The starting design was an 89-residue minibinder that laid its third and fourth helices against a largely helical face of a transport-associated protein from Leptolyngbya boryana.

Target: MTSSLLSKIPPERVGLTGEYDHSGLAKRVLQAFQAEFSSEELEGVRVTQRGKIVVLLGSVADDHMLARLVWIALRAEGAIGVETTGIRLK

Starting binder: MREIRRFERRFKRLRRKLNRKGYPKLGRNVIKLFRFMVSPSGSSRRRRERRRLFTIIVVEMASNPRLKKIEKEFMDLIFELLDFLRRRR

Co-folded model of the target and the binder:
Amino acid sequence: MTSSLLSKIPPERVGLTGEYDHSGLAKRVLQAFQAEFSSEELEGVRVTQRGKIVVLLGSVADDHMLARLVWIALRAEGAIGVETTGIRLK
Amino acid sequence: MREIRRFERRFKRLRRKLNRKGYPKLGRNVIKLFRFMVSPSGSSRRRRERRRLFTIIVVEMASNPRLKKIEKEFMDLIFELLDFLRRRR
Repeated sequence: MTSSLLSKIPPERVGLTGEYDHSGLAKRVLQAFQAEFSSEELEGVRVTQRGKIVVLLGSVADDHMLARLVWIALRAEGAIGVETTGIRLK
Repeated sequence: MREIRRFERRFKRLRRKLNRKGYPKLGRNVIKLFRFMVSPSGSSRRRRERRRLFTIIVVEMASNPRLKKIEKEFMDLIFELLDFLRRRR
């Protein structure tokens, strides 16, 4: 368990093991995707961040998958938004 | 189709809840999204607009604690409709 109170790391900069990571939000979002989707389903999907905004890039199979990715991303600690302008449907 | 009308009534109920809570613009966007989702149009521009509208709606609901229950209802409804539409293809 990571304690942000002890380290004062901004939530969007908390890495996978609780360390400071400039891309921590993006990495945690990708990890959450990997818990719900196979590597084949996620092929071509990239996750980055602009501060507290999760940015999704690449391609997804359909609108159902995209809606799930957006929903998962918004649940990540430190996220206040999601951008999907860089996503295409296959 | 009988199922599409049932979905429409559920989306309209969501809009009425949003109106009562003081978010009529969000309610209009929810109905606009429903119309986009059930439209036969397949243009890439139309699909991009639909995705943008969905993202705007869900971000606005997620950022507002007063809308937590409505957000869950909206997402459940979205997934049910998407699953229904996928089965018909």

On helix 3, the binder's Arg51, Phe54, Val58 and Val59 covered a hydrophobic patch including the target's Leu66, Ala67, Val70, Trp71 and Leu74. Helix 4 lay along the target's His64, Ala67, Arg68 and Trp71. Salt bridges joined binder Arg50 and Arg86 to target Asp63 and Asp62, respectively. All structures and binding effects here were computed, not measured in a laboratory.

## Variant 1: R47E+E71F+R86E

The binder's Arg47 grazed target Leu89, Glu71 lay against target Trp71, and Arg86 touched target Asp62 and His64. Introducing these swaps brought a large decline in predicted binding. No reliable pose emerged. Repulsion between the new Glu86 and target Asp62 may have contributed.

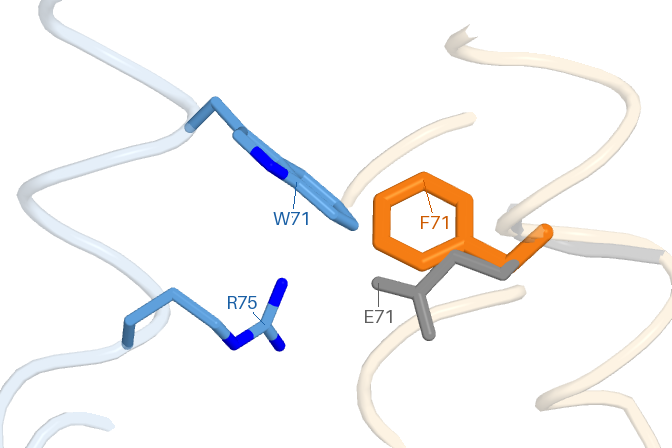
E71F (old side chain gray, new orange) is overlaid on the earlier pose near target Trp71 and Arg75 (blue). The close-ups each come from a single predicted structure, whose polar contacts are dashed; the text follows the consensus of the predictions, so the two can differ.

## Variant 2: V58A+R86K

Binder Val58 rested on target Trp71 and Leu74, and Arg86 paired with target Asp62. In this variant, the modelled interaction was strengthened, making it the best design so far. Lys86 kept the salt bridge, Ala58 only brushed the target, and binder Ala62 reached target Leu74. A smaller residue 58 may have let the helix settle, though neither swap was tested alone.

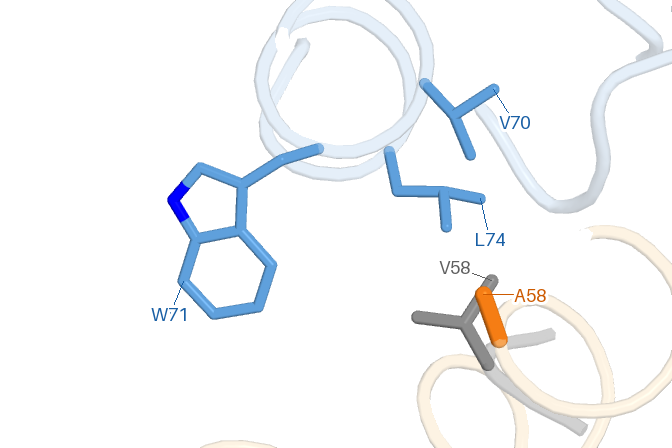
V58A is shown with target Val70, Trp71 and Leu74.

## Variant 3: R50I+T55S+E71F

Binder Arg50 paired with target Asp63, Thr55 hydrogen-bonded to target Thr84, and Glu71 touched target Trp71 and Arg75. These swaps seemed to diminish predicted affinity sharply. Phe71 lay against target Trp71 and Leu74, but two salt bridges and the hydrogen bond disappeared, perhaps outweighing that packing.

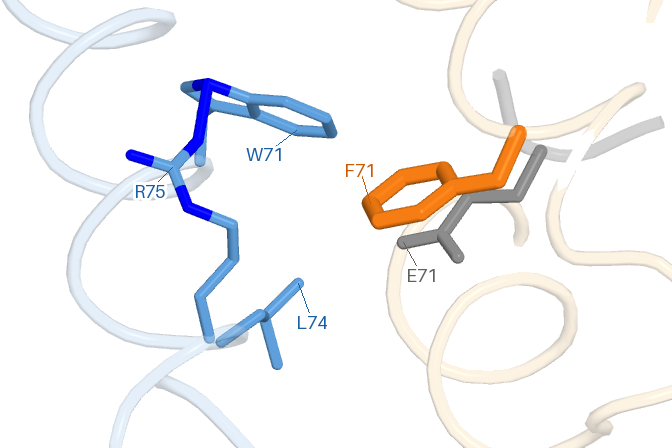
E71F is shown with target Trp71, Leu74 and Arg75.

## Variant 4: M75L+F79N

Binder Met75 leaned on target Trp71, while Phe79 covered target His64, Ala67 and Arg68. With both swaps came a steep drop in predicted binding. The pose became uncertain, plausibly because small, polar asparagine could not replace a broad ring.

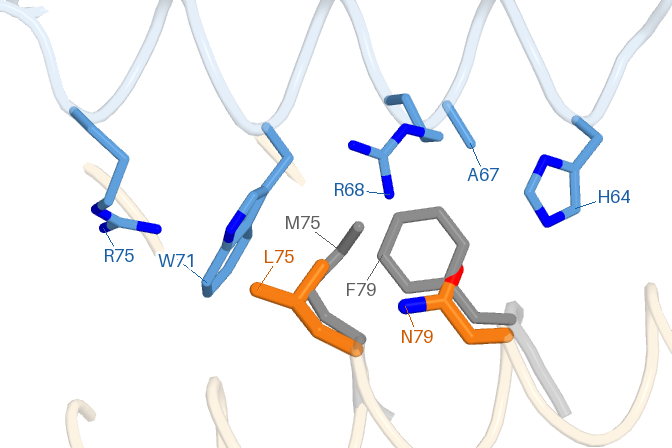
F79N and M75L are overlaid on the earlier pose near target His64, Ala67, Arg68, Trp71 and Arg75.

## Variant 5: F79Y

This swap added a hydroxyl to the binder ring covering target His64, Ala67 and Arg68. The modelled interaction was greatly weakened. Tyr79 lost touch with target His64, as did binder Asp83, which had hydrogen-bonded to it. The hydroxyl may have disturbed the fit around that histidine.

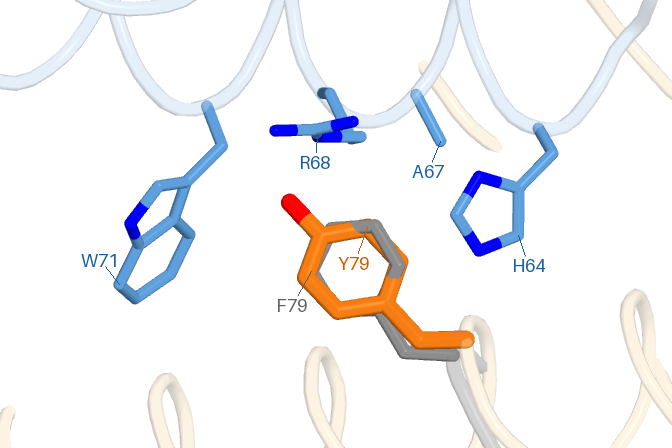
F79Y is shown with target His64, Ala67, Arg68 and Trp71.

## Variant 6: V59T+S63Q+L82V

Binder Val59 sat on target Gly81, Ser63 grazed target Ile80, and Leu82 met target Asp63 and His64. The combination appeared to lower predicted affinity. Thr59 moved onto target Leu74, Gln63 hydrogen-bonded to the target's Ile80 backbone, and Val82 kept leucine's partners. These contacts did not explain the decline.

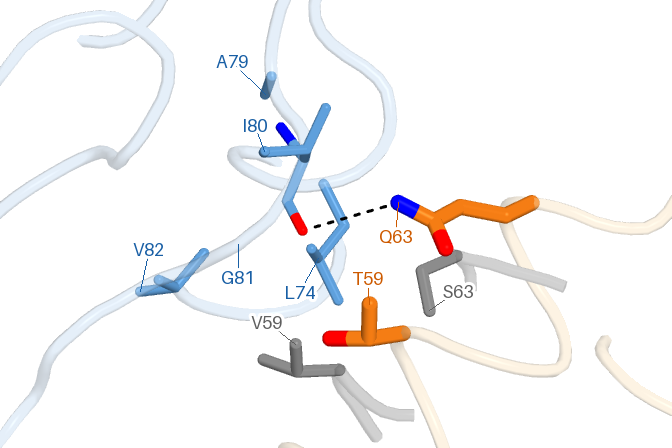
V59T and S63Q are shown with target Leu74 and Ala79 through Val82.

## Variant 7: T55V

Binder Thr55 hydrogen-bonded to target Thr84. Introducing valine gave a large improvement in predicted binding and became the best design so far. Val55 only brushed target Val70, Val82 and Thr84, but binder Arg51 gained a hydrogen bond to the target's Ile87 backbone, and binder Val59 regained target Leu74. Replacing a hydroxyl with a methyl probably suited these largely nonpolar surroundings.

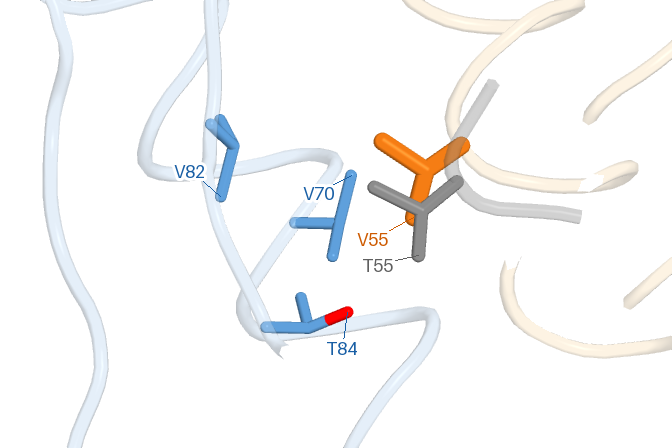
T55V is shown with target Val70, Val82 and Thr84.

## Variant 8: V59T

Binder Val59 now touched target Leu74 and Gly81. In the V59T variant, the computed interaction was stronger, and the swap was kept. Thr59 held on to Leu74 alone, while binder Val55 settled against target Val70. Binder Glu71 traded its packing and salt bridge for a hydrogen bond to target Trp71. A subtle repositioning may explain the gain; variant 6 had included this swap with different companions and background.

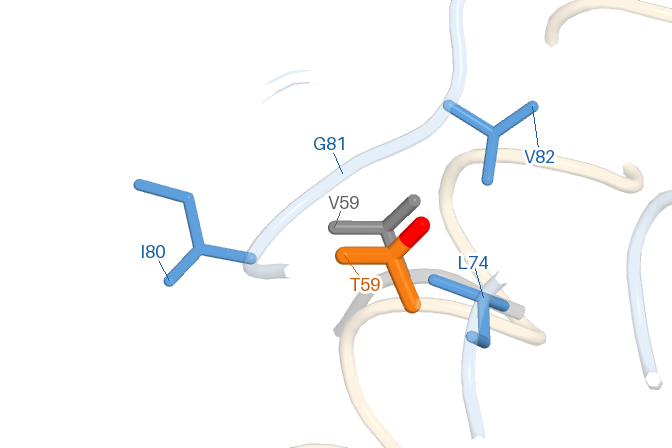
V59T is shown with target Leu74, Ile80, Gly81 and Val82.

## Variant 9: F79Y

Binder Phe79 by now reached target Trp71 as well as His64, Ala67 and Arg68. Tyrosine seemed to reduce predicted affinity. It missed Trp71, and binder Glu71 and Asp83 lost their hydrogen bonds to the target, suggesting that helix 4 sat less snugly.

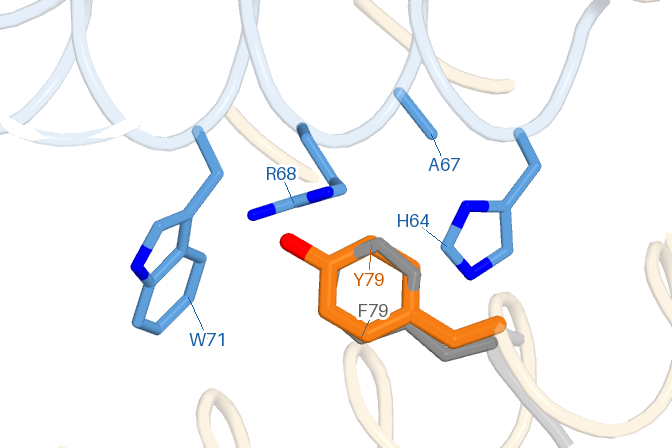
F79Y is shown with target His64, Ala67, Arg68 and Trp71.

## Variant 10: Y23F

Tyr23, in a binder loop, had no lasting contact with the target. Introducing phenylalanine produced no real shift in predicted binding, and it was not kept. Phe23 also stayed clear of the interface, so the hydroxyl probably mattered little.

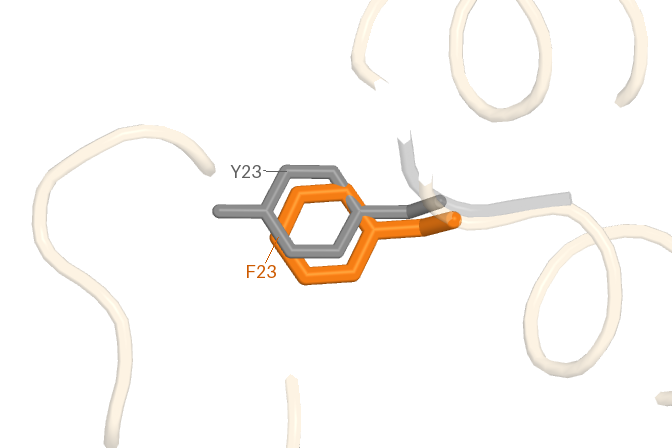
Y23F is shown with no target residue close enough to draw.

## Variant 11: R46A+F79Y

Binder Arg46 made no persistent target contact, while Phe79 touched target His64, Ala67, Arg68 and Trp71. In this variant, the modelled interaction was weakened. Ala46 stayed out of contact, Tyr79 again missed target Trp71, and binder Glu71 lost its hydrogen bond there. The resemblance to variant 9 pointed toward tyrosine.

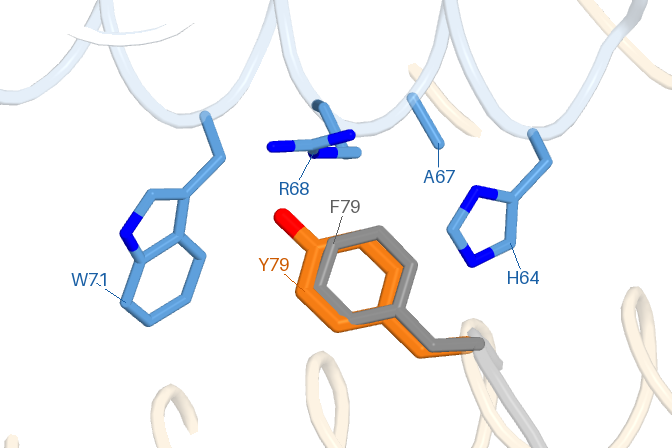
F79Y is shown with target His64, Ala67, Arg68 and Trp71.

## Variant 12: A58Q

Binder Ala58 just reached target Leu74. Glutamine seemed to cut predicted affinity severely. Gln58 pressed on Leu74, but binder Thr59 lost that contact, and binder Arg51 and Glu71 each lost a hydrogen bond. The longer side chain probably propped the surfaces apart.

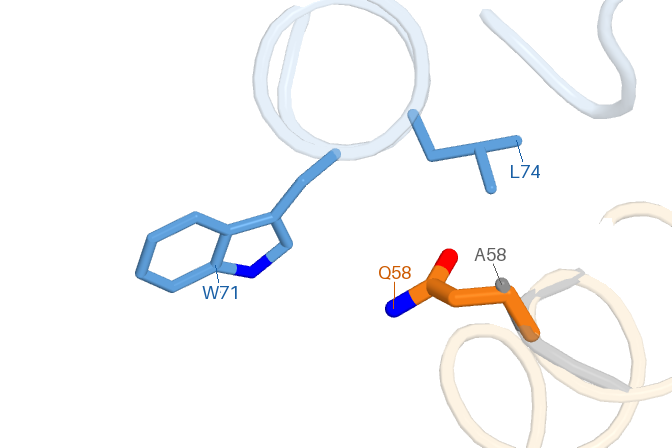
A58Q is shown with target Trp71 and Leu74.

## Variant 13: S63N+E71G+F79Y

Binder Ser63 had no stable partner, Glu71 hydrogen-bonded to target Trp71, and Phe79 spanned target His64, Ala67, Arg68 and Trp71. Introducing all three swaps improved predicted binding, giving a new best design so far. Asn63 hydrogen-bonded to the target's Ile80 backbone, and Tyr79 kept all its predecessor's partners except Trp71. Gly71 barely met that tryptophan, but binder Ala58 and Ala62 now rested on it. Removing glutamate may have made room for a closer fit that tolerated tyrosine, though no swap could be credited individually.

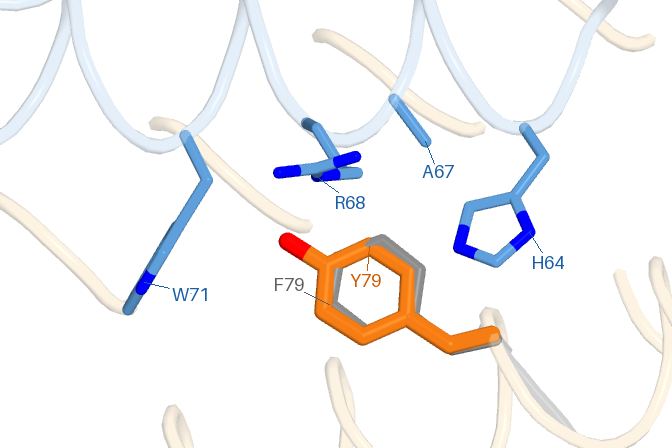
F79Y is shown with target His64, Ala67, Arg68 and Trp71.

## Variant 14: L82K+D83F

Binder Leu82 lay against target Asp63 and His64, and Asp83 hydrogen-bonded to that histidine. With these swaps, the computed interaction was much weaker. Lys82 touched target His64 and Ala67, while Phe83 only skimmed His64. Losing both the hydrogen bond and leucine's packing was a likely cause.

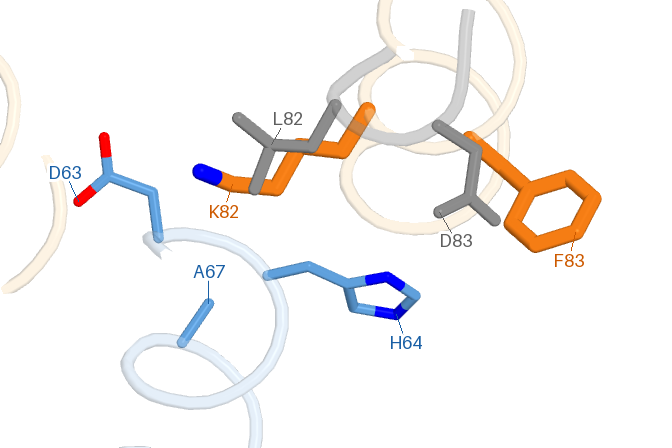
L82K and D83F are shown with target Asp63, His64 and Ala67.

## Variant 15: N63M

Binder Asn63 hydrogen-bonded to the target's Ile80 backbone. Methionine seemed to leave predicted affinity intact and was not adopted. Met63 lay across target Leu74, Ala79 and Ile80, so nonpolar contact apparently compensated for the missing bond.

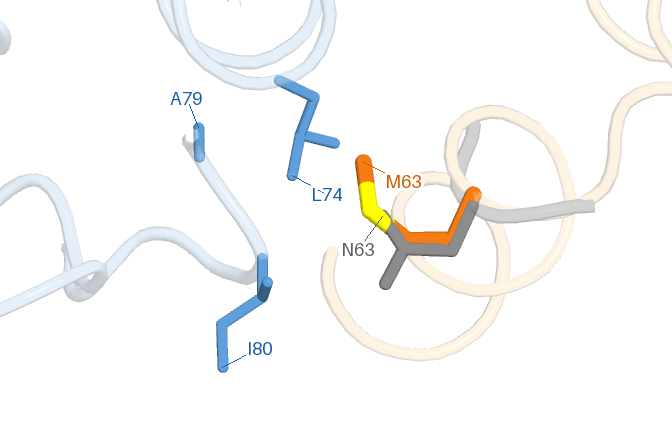
N63M is shown with target Leu74, Ala79 and Ile80.

## Variant 16: F54Y+A58G+A62D

Binder Phe54 covered target Ala67 and Val70, Ala58 touched target Trp71, and Ala62 touched both that tryptophan and target Leu74. Introducing this trio caused a large fall in predicted binding. Tyr54 shifted from Val70 to Trp71, Gly58 and Asp62 made only glancing contacts, and binder Thr59 and Asn63 lost their partners. Added polarity on a hydrophobic patch and glycine's poor helix propensity could both have contributed.

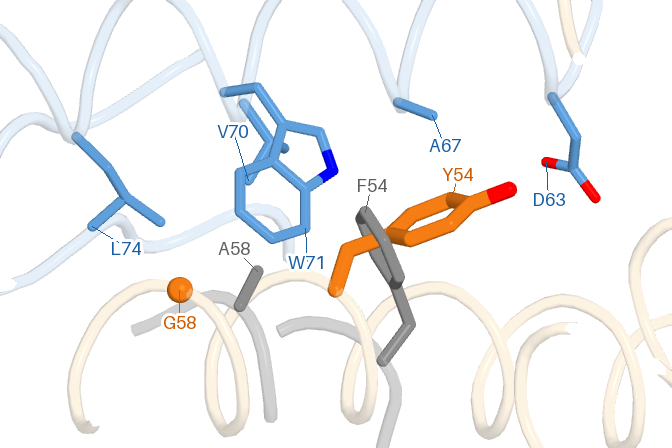
F54Y and A58G are shown with target Asp63, Ala67, Val70, Trp71 and Leu74.

## Variant 17: R51Q

Binder Arg51 lay on target Leu66 and hydrogen-bonded to the backbone of target Thr84 and Ile87. In the R51Q variant, the modelled interaction was preserved, and arginine stayed. Gln51 kept Leu66 and the Thr84 backbone bond, replacing the Ile87 bond with another to Thr84. Hydrogen bonding apparently mattered more here than charge.

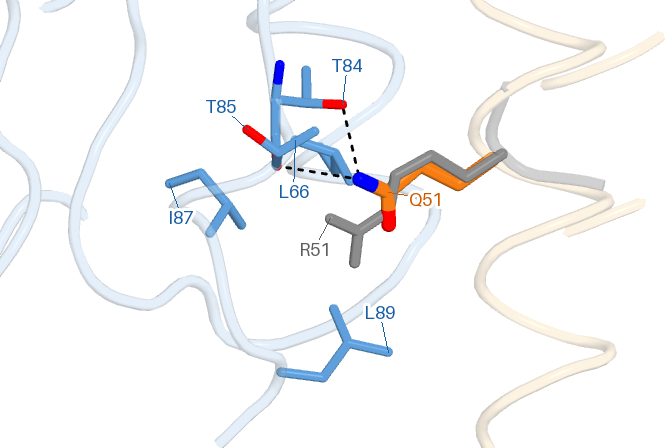
R51Q is shown with target Leu66, Thr84, Thr85, Ile87 and Leu89.

## Variant 18: R50H+F54W+G71K

Binder Arg50 and Gly71 grazed target Asp63 and Trp71, respectively, while Phe54 sat on target Ala67 and Val70. These swaps seemed to diminish predicted affinity drastically. No trustworthy pose remained to explain why, although extra bulk at binder positions 54 and 71 could have crowded the interface.

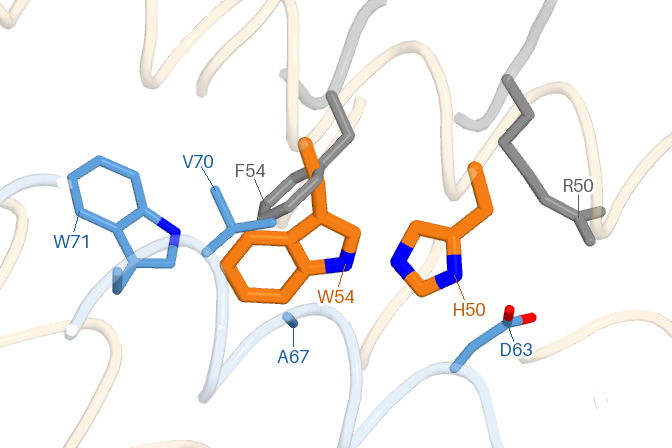
F54W and R50H are shown with target Asp63, Ala67, Val70 and Trp71.

## Variant 19: Y79W

Binder Tyr79 covered target His64, Ala67 and Arg68. Introducing tryptophan brought a decline in predicted binding. Trp79 reached target Trp71 but left Ala67, suggesting that the larger ring fitted this site less well.

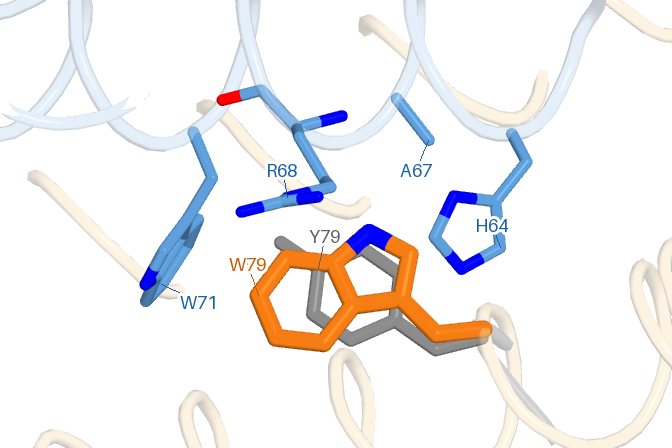
Y79W is shown with target His64, Ala67, Arg68 and Trp71.

## What the target wants

Variant 13 was the best design overall, with a confidently modelled interface and predicted binding far better than at the start. It carried T55V+V58A+V59T+S63N+E71G+F79Y+R86K.

Final binder: MREIRRFERRFKRLRRKLNRKGYPKLGRNVIKLFRFMVSPSGSSRRRRERRRLFVIIATEMANNPRLKKIGKEFMDLIYELLDFLKRRR

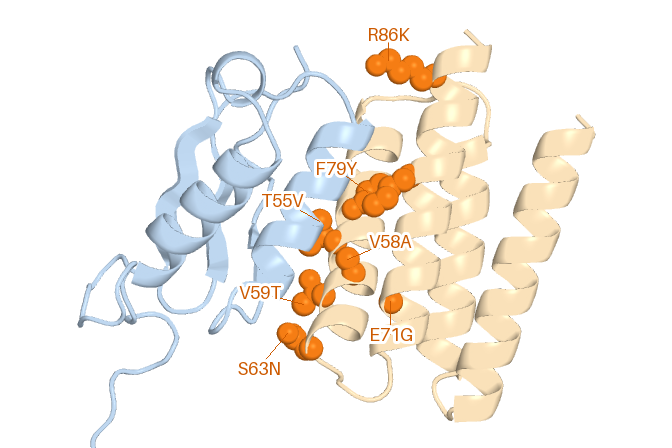
The final complex shows the target in pale blue, the binder in pale orange and the changed side chains as orange spheres.

The predictions favored a close, mostly nonpolar fit over the target's Ala67, Val70, Trp71 and Leu74. On binder helix 3, that meant phenylalanine at 54, valine at 55, threonine at 59 and small alanines at 58 and 62. The edges were more tolerant: arginine or glutamine at binder position 51 bonded to the target's backbone, and asparagine or methionine at 63 served beside target Ile80.

On helix 4, the favored binder had Met75 against target Trp71 and a single aromatic ring at 79, with tyrosine succeeding only alongside Asn63 and Gly71. Binder Leu82 and Asp83 engaged target His64, and a positive charge at 86 met target Asp62.

The predictions argued against glutamine at binder position 58 and tryptophan at 79. Less certainly, because these swaps came in groups, they also disfavored larger residues at 54, phenylalanine or lysine at 71, acids at 62 or 86, and giving up the ring at 79 or the Leu82 and Asp83 pair.